# Designing a minibinder against a periplasmic heavy metal sensor

The target was a periplasmic heavy metal sensor from a Betaproteobacteria bacterium, or possibly one domain of it: MNPIARHHLAAFIVASSTALGVVPAASAQEPRMGMGHHGGPMMQLRGLDLSDAQRDQVFKIFHEQAPAAHEQMKQVHSARQELMKLAAADRFDEARARQAADAQAKALSALALQRAQTMHRVREILTPEQRQRLDERMERGRPRS

The starting design was a minibinder of 78 residues: MDELLDRLAKLIEENPDDEEARKRALDTLFYILLMMGDIEFSEEDFEEIKKAFEENRDDPYEAVKKAFKEYMKIIEKR

This is the structural model for those sequences.
Amino acid sequence: MNPIARHHLAAFIVASSTALGVVPAASAQEPRMGMGHHGGPMMQLRGLDLSDAQRDQVFKIFHEQAPAAHEQMKQVHSARQELMKLAAADRFDEARARQAADAQAKALSALALQRAQTMHRVREILTPEQRQRLDERMERGRPRS
Amino acid sequence: MDELLDRLAKLIEENPDDEEARKRALDTLFYILLMMGDIEFSEEDFEEIKKAFEENRDDPYEAVKKAFKEYMKIIEKR
Repeated sequence: MNPIARHHLAAFIVASSTALGVVPAASAQEPRMGMGHHGGPMMQLRGLDLSDAQRDQVFKIFHEQAPAAHEQMKQVHSARQELMKLAAADRFDEARARQAADAQAKALSALALQRAQTMHRVREILTPEQRQRLDERMERGRPRS
Repeated sequence: MDELLDRLAKLIEENPDDEEARKRALDTLFYILLMMGDIEFSEEDFEEIKKAFEENRDDPYEAVKKAFKEYMKIIEKR
């Protein structure tokens, strides 16, 4: 076996908490209960009693933003596909892999910015009272501890 | 169901012969679902949702409903 490279590949799995103690095999029961707030920002809007006009305005914002978001999602997928092909190749082309990784990161960054801009525009549609309630929900939706 | 998804179906119903509007509506469907779940979709996930949406061309509300059901299956596996 001459797998120094295989050694390095296999070593990337972090995380097994050696806190062996945690043992508890425990059916880690609690975690699942916490559902936690999952949904993106849209889930927080449902409890704000938006009017029909506000809902139409939110729809228009999503509709206007969607083509750009789709383009960035395609770039993420394209970069991931390229990285998978490079990883499976007989020889690893590091320069191309770096280029693909950079493209993926750029597309993910653009998506994150766009999502924040979308929520900012949605927030502008809310009344001051709705914004205050949204802010309170975001604080309470955090873990209880 | 989500009122944004209902408004999307209404938009499609109002533009029955416009394939570009339907392609644009599919983009909007994906963005609504992306914002709802805060998860990344694989290319396969997109194709499954798209297929469910396209199989019901004559009924925009059913198309959106079926696409949403496919989305729910995907997030339940994650």

All structures and binding outcomes described here were computed, and none was measured in a laboratory.

The site was largely helical. Binder helix 1 placed L4, L8 and L11 against target F59, while E3 and R7 formed salt bridges with target R55 and D56. On helix 2, R24, D27 and T28 met target H63 or H70, and Y31 and M35 lay against target F62 and T118. The following loop and helix 3 reached target R115 and H77.

Each trial made several replacements in the running best, initially the starting design. Residues belong to the binder unless identified as the target's.

## Helices 1 and 2 and the adjoining loop

In trial 1, R7Y and D38E, placed in the running best, were predicted to be strongly unfavorable to binding. R7 had rested against target R55 and F59 and paired with target D56, while D38 had paired with target R115. Neither new residue held a lasting contact, and the binder shifted. Tyrosine lacks arginine's charge and glutamate reaches farther than aspartate, so either replacement could have disturbed the pairing.

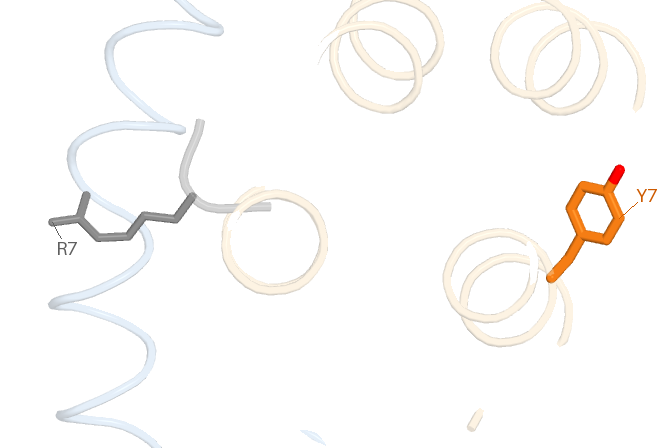
R7Y, with the old binder laid onto the new pose and no target residue near enough to draw; close-ups show old side chains in gray, new ones in orange and target residues in blue. Here and below, any dashes link polar atoms that lie close in one sampled model; the discussion ignores those that don't recur across predictions.

Trial 2 compared E3D and L34M with the running best, and the computed outcome was positive for binding. D3 preserved the salt bridge to target R55. Whereas L34 had only grazed target R115, M34 lay against target M73 and L111, and the backbone of I39 gained a hydrogen bond to target R115. The longer, flexible methionine may have reached nonpolar surface that leucine missed. Both replacements were carried forward.

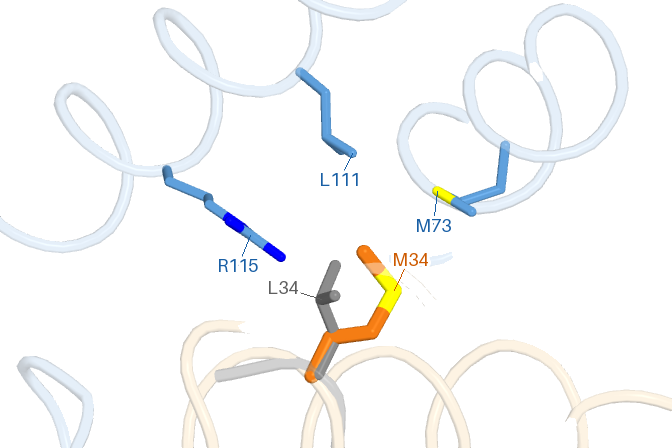
L34M beside target M73, L111 and R115.

Predicted affinity after R7Q and I32M, in trial 3, was greatly reduced. Neutral Q7 kept neither the salt bridge to target D56 nor the neighboring contacts, and M32 only brushed target F62, where I32 had been seated. The binder adopted a different pose, perhaps through loss of charge, poorer nonpolar fit or both.

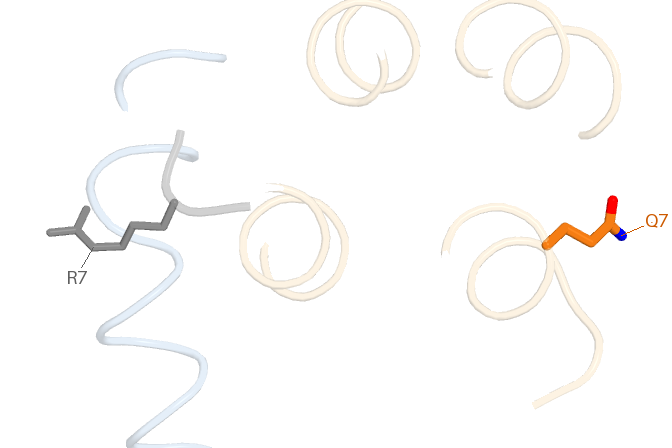
R7Q, with the old binder laid onto the new pose.

For L4K and D27K in trial 4, the prediction came down to poorer binding. K4 gave up leucine's contacts with target V58 and F59. K27 still touched target H70, but lost the hydrogen bond to it and the contacts with target A66 and P67. The binder sat differently, plausibly because burying lysine against a nonpolar patch is costly.

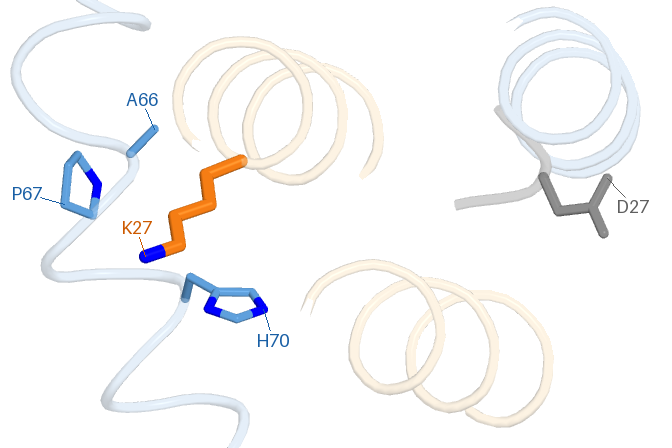
D27K with target A66, P67 and H70, the old binder laid onto the new pose.

According to the model, L4I, I32V, M36Q and E40L in trial 5 probably lowered affinity a great deal. I4 and V32 kept their partners. Q36 retained the backbone hydrogen bond with target G40 but left target M42, and L40 could not maintain the salt bridge to target R115. T28 also parted from target F59. These losses apparently outweighed a new salt bridge between R7 and target D52.

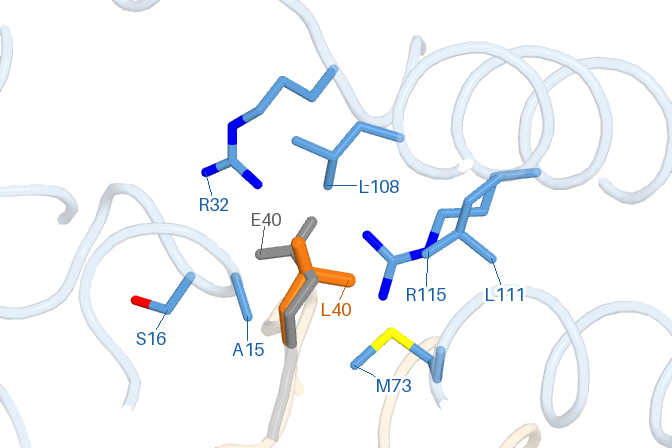
E40L with target residues including M73, L108 and R115, the old binder laid onto the new pose.

## The target's histidines and the surface around D56

With F46Y and E70V, in trial 6, the modelled complex seemed more tightly bound. Y46 kept phenylalanine's contact with target H77 and also reached target H70, although I39 lost its backbone hydrogen bond to target R115. Position 70, on binder helix 4, had no lasting partner before or after. An aromatic ring with a polar tip may suit these histidines, but its effect was not separated from that of V70. Both replacements entered the running best.

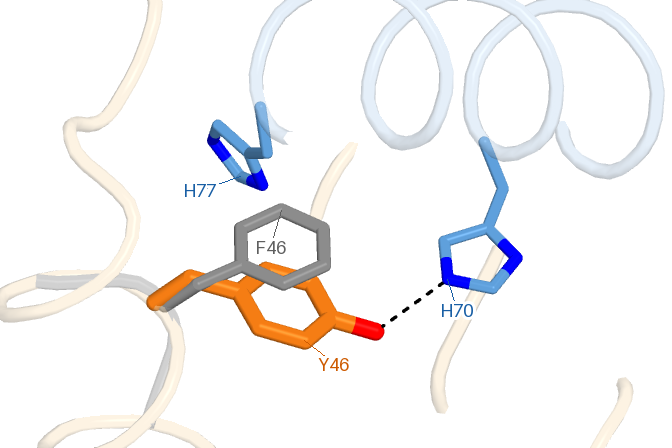
F46Y with target H70 and H77, the old binder laid onto the new pose.

Trial 7 introduced R7F, R24L, F41W and Y61H, which appeared highly unfavorable to predicted binding. The binder could not be placed reliably, so its new contacts were unknown. Previously, R7 had paired with target D56, R24 had hydrogen bonded to the backbone of target H63, and the backbone of F41 had bonded to target H77. Nonpolar side chains could not reproduce either arginine's polar bonds, a likely part of the cost.

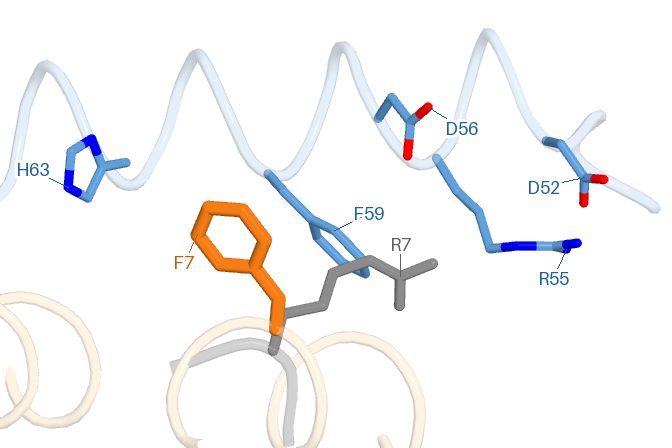
R7F with target D52, R55, D56, F59 and H63.

Computed against the running best, R7H and M34Y in trial 8 were strongly negative for binding. H7 touched target D56 and F59, but offered a hydrogen bond in place of the salt bridge. Y34 kept methionine's partners and added a backbone hydrogen bond to target R115. As the binder shifted, L11, E43 and Y46 lost packing against target H63, H77 and H70, respectively. A shorter, mostly neutral residue at 7 or a bulkier one at 34 may have displaced it.

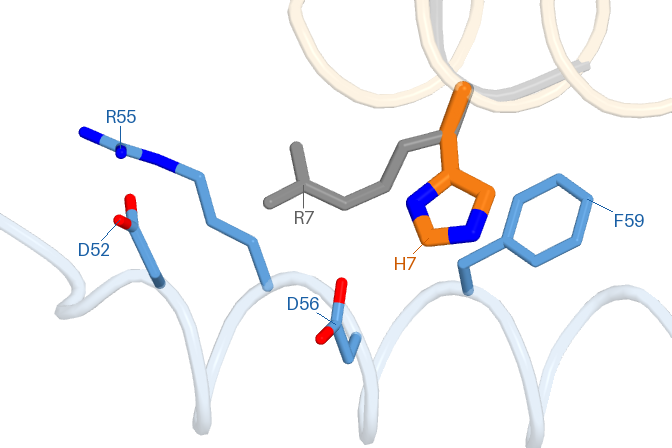
R7H with target D52, R55, D56 and F59.

After P16R and D58G, in trial 9, predicted affinity was essentially unchanged. Neither loop position engaged the target in either form. Y46 lost its contact with target H70 at no evident cost, suggesting that this contact mattered little by itself. The replacements were not kept.

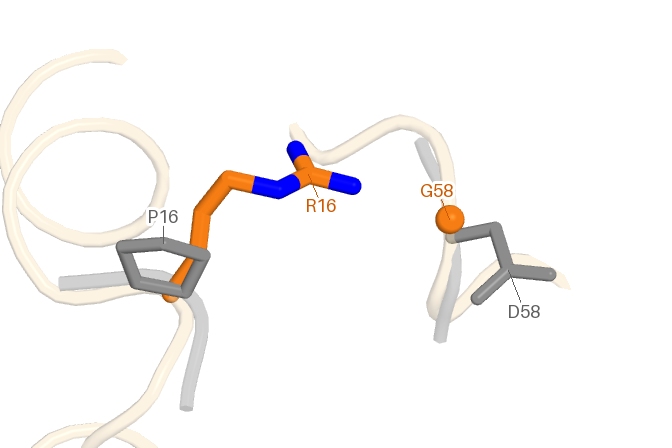
P16R and D58G, with no target residue near enough to draw.

The net prediction for L4I, R7G, R24L and Y31Q in trial 10 was much poorer binding. No reliable arrangement of the complex emerged. Y31 had spread across target F62, Q65, A66, A69 and Q114 and hydrogen bonded to target T118. Glutamine probably could not fill the ring's space, but both arginines were removed too, and L4 was altered beside target F59, so the cause remained unresolved.

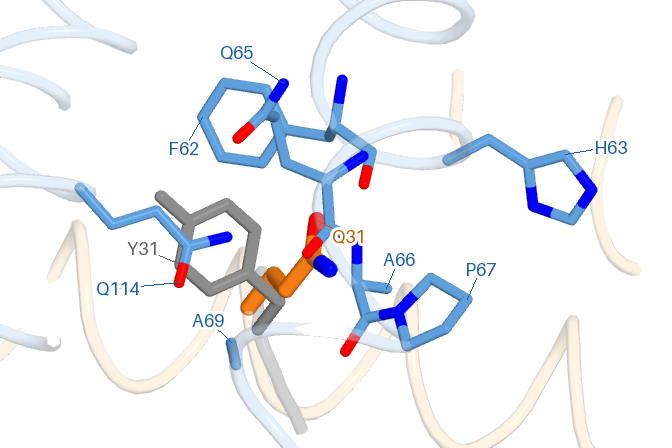
Y31Q with target residues including F62, Q65, A66 and A69, the variant laid onto the earlier design's pose.

## The edge near target H77 and Q81

By the model's estimate, D6N and E43I in trial 11 probably did not alter affinity. Position 6 had no regular partner. I43 lost glutamate's hydrogen bond to target Q81 but lay against target H77 and Q81, so nonpolar contact may have compensated. D3 also lost packing against target R55, as did Y46 against target H70. The running best was retained.

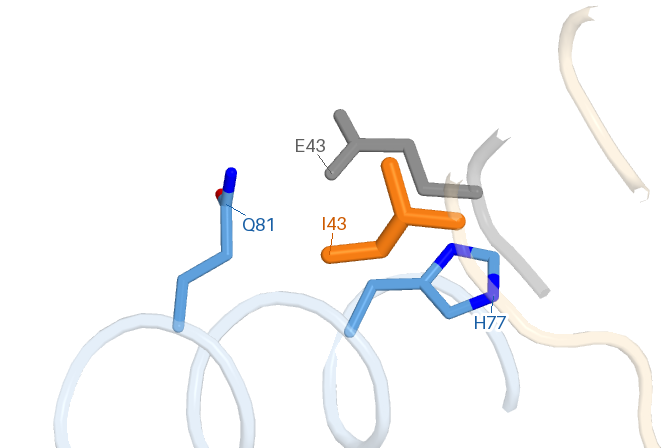
E43I beside target H77 and Q81.

With E43D and F68E, in trial 12, the predicted complex seemed more loosely bound. D43 hydrogen bonded to both target H77 and Q81, and position 68 remained outside the interface, so the contacts did not explain the decline. The binder shifted, possibly because exchanging an aromatic residue for a charge disturbed helix 4.

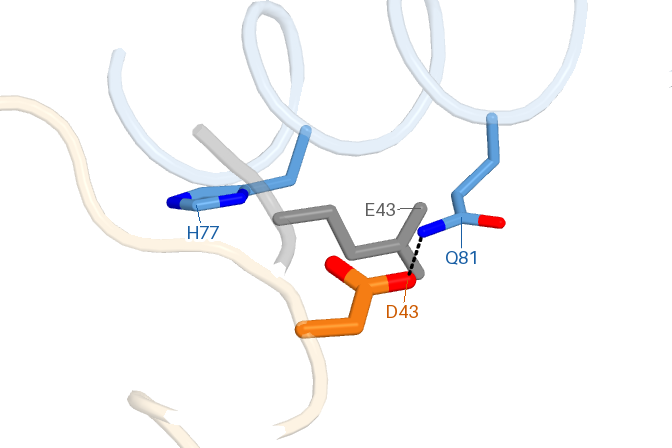
E43D beside target H77 and Q81.

Placed in the running best, D2Q, F41V, S42R and R78I in trial 13 seemed unfavorable to computed binding. Q2 lost a salt bridge to target R46, while V41 preserved the backbone hydrogen bond to target H77. Position 42 made only glancing contacts, and those of position 78 disappeared. The binder moved, and E43 lost its hydrogen bond to target Q81. The missing charge pair was one plausible contributor.

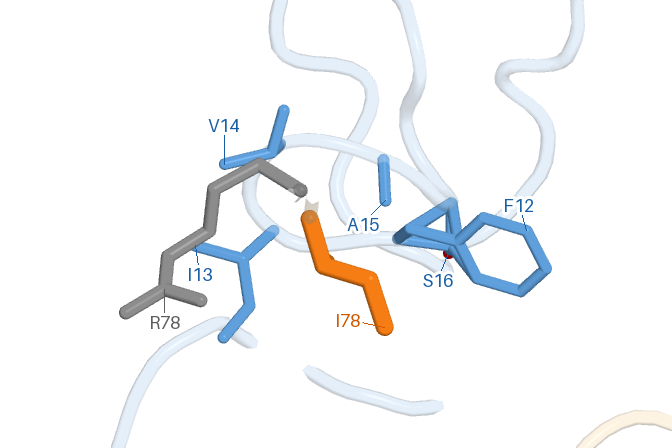
R78I with target F12, I13, V14, A15 and S16, the old binder laid onto the new pose.

## The surface around target F59 and F62

Trial 14 set M35K and M72S against the running best, with a sharply negative computed outcome for binding. M35 had nestled among target M42, F62, R115, T118 and M119, whereas K35 retained only target M42. The pose shifted, and L4, T28 and Y31 lost contacts too. Lysine probably suited neither the nonpolar surroundings nor the charge of target R115, although M72S, outside the interface, might have affected the binder's fold.

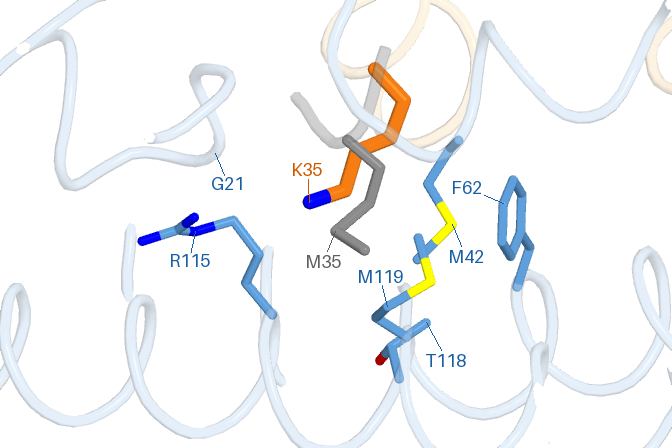
M35K with target residues including M42, F62, R115, T118 and M119.

Expected affinity after L4G, R7Y, L11M and T28E, in trial 15, was greatly reduced. All the original residues had touched target F59, and T28 had also hydrogen bonded to target H63. The variant's position was too uncertain to assign contacts. Changing so much of the surface around one aromatic ring probably spoiled the fit.

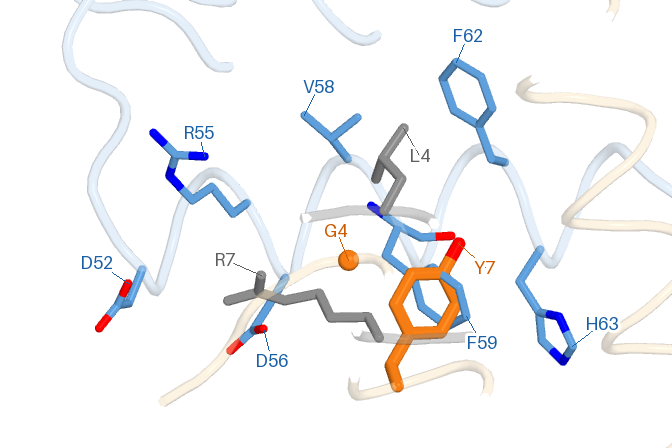
L4G and R7Y with target residues including D56, V58, F59 and F62, the variant laid onto the earlier design's pose.

For T28S and F41M in trial 16, the predicted result was much poorer binding. S28 kept the hydrogen bond to target H63 but, lacking threonine's methyl group, no longer touched target F59. M41 lost the backbone hydrogen bond to target H77, and Y31 left target Q114. Contact between position 28 and target F59 had also vanished in trials 5 and 14, suggesting that it mattered, though no trial isolated it.

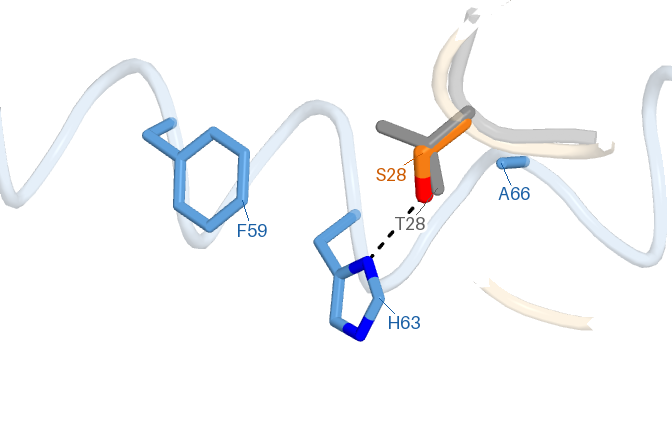
T28S beside target F59, H63 and A66.

The model indicated that L11F and E43A in trial 17 probably lowered affinity. F11 lost leucine's contacts with target F59 and H63, and A43 left target H77 and Q81. The binder shifted, with R24 gaining a hydrogen bond to target H63. Since position 43 had tolerated isoleucine, the ring's bulk or alanine's small size seemed a likelier cause than the lost charge.

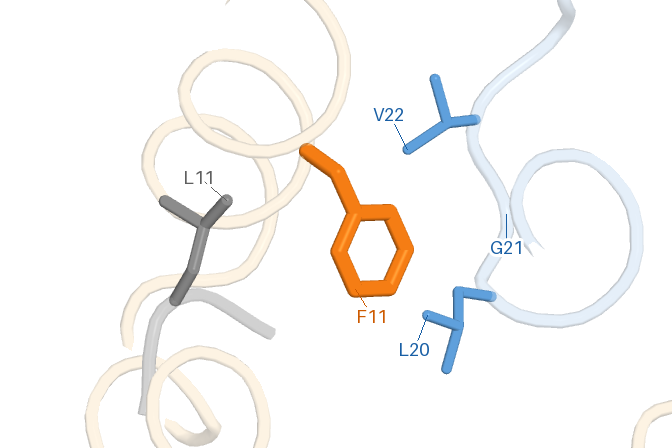
L11F with target L20, G21 and V22, the old binder laid onto the new pose.

## The helical face and its surroundings

With D6E, E13K, D45E and P60A, in trial 18, the computed complex seemed more tightly bound. None of these positions held a lasting target contact before or after, so the interface offered no direct explanation. All lay in helices, and glutamate and alanine generally favor helices more than aspartate and proline do, which may have steadied the fold. All four replacements were carried forward.

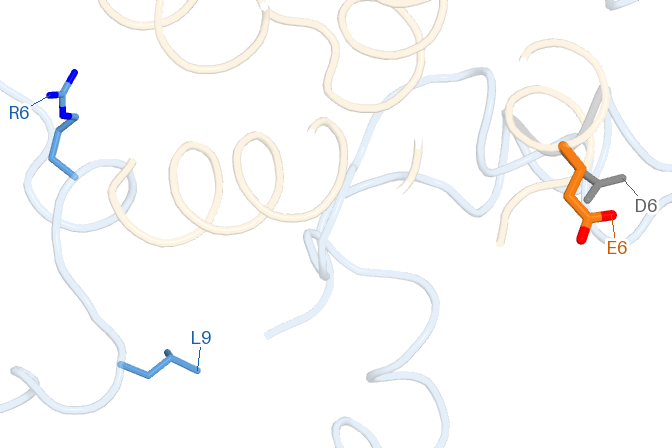
D6E with target R6 and L9.

In trial 19, D3E and Y31D appeared strongly unfavorable to predicted binding. D31 kept none of tyrosine's contacts, including the hydrogen bond to target T118, and E3 only skimmed target P67 as the binder took a different pose. Because E3 had paired with target R55 in the starting design, suspicion fell mainly on the small, charged aspartate that replaced the aromatic ring.

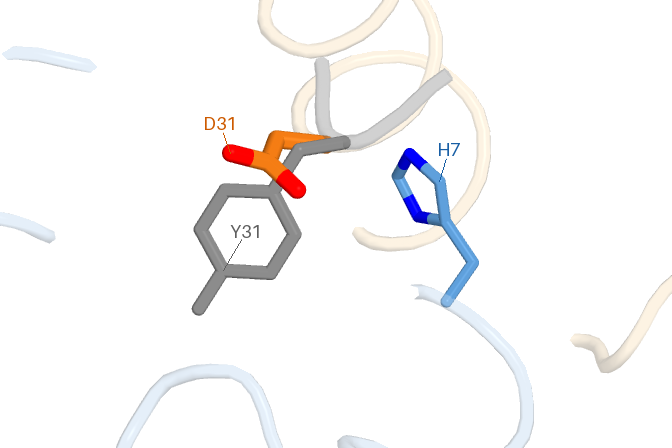
Y31D with target H7, the old binder laid onto the new pose.

## What the target wants from a binder

The overall best was the design from trial 18, predicted to bind far better than the start. It carried E3D, D6E, E13K, L34M, D45E, F46Y, P60A and E70V.

Its sequence was: MDDLLERLAKLIKENPDDEEARKRALDTLFYILMMMGDIEFSEEEYEEIKKAFEENRDDAYEAVKKAFKVYMKIIEKR

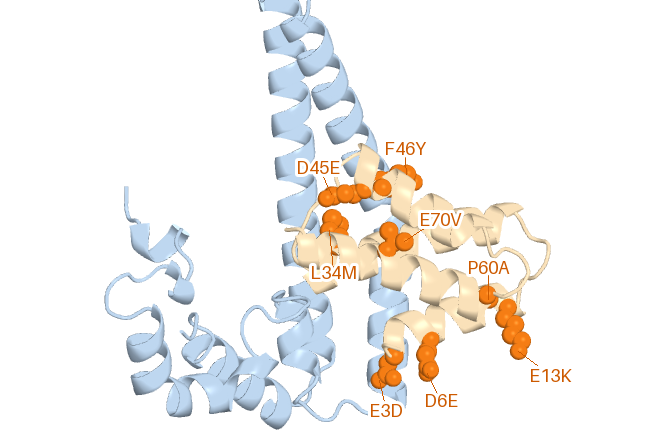
The whole final complex, with the target in pale blue, the binder in pale orange and side chains that differ from the start as orange spheres.

The predictions favored a closely fitted, mostly nonpolar face over target F59 and F62: leucines at 4, 8 and 11, threonine at 28, tyrosine at 31, isoleucine at 32 and methionine at 35. T28 and Y31 combined this packing with hydrogen bonds to target H63 and T118. Flexible methionines at 34 and 36 extended the face toward target L111 and M42.

Around that center, the favored designs used complementary charges, with arginine at 7 for target D56, an acid at 3 for target R55, and acids at 38 and 40 for target R115. R24, D27, the backbone of F41 and the ring of Y46 engaged the target's histidines. Position 43 accepted glutamate or isoleucine, and positions outside the interface offered room for predicted gains, perhaps through steadier helices.

The predictions argued against replacing R7, since every variant that did so fared far worse. They also disfavored variants with a charge at 4, 31 or 35, a ring at 11 or 34, or serine or glutamate at 28. Because replacements always came in groups, each of these preferences remained an inference.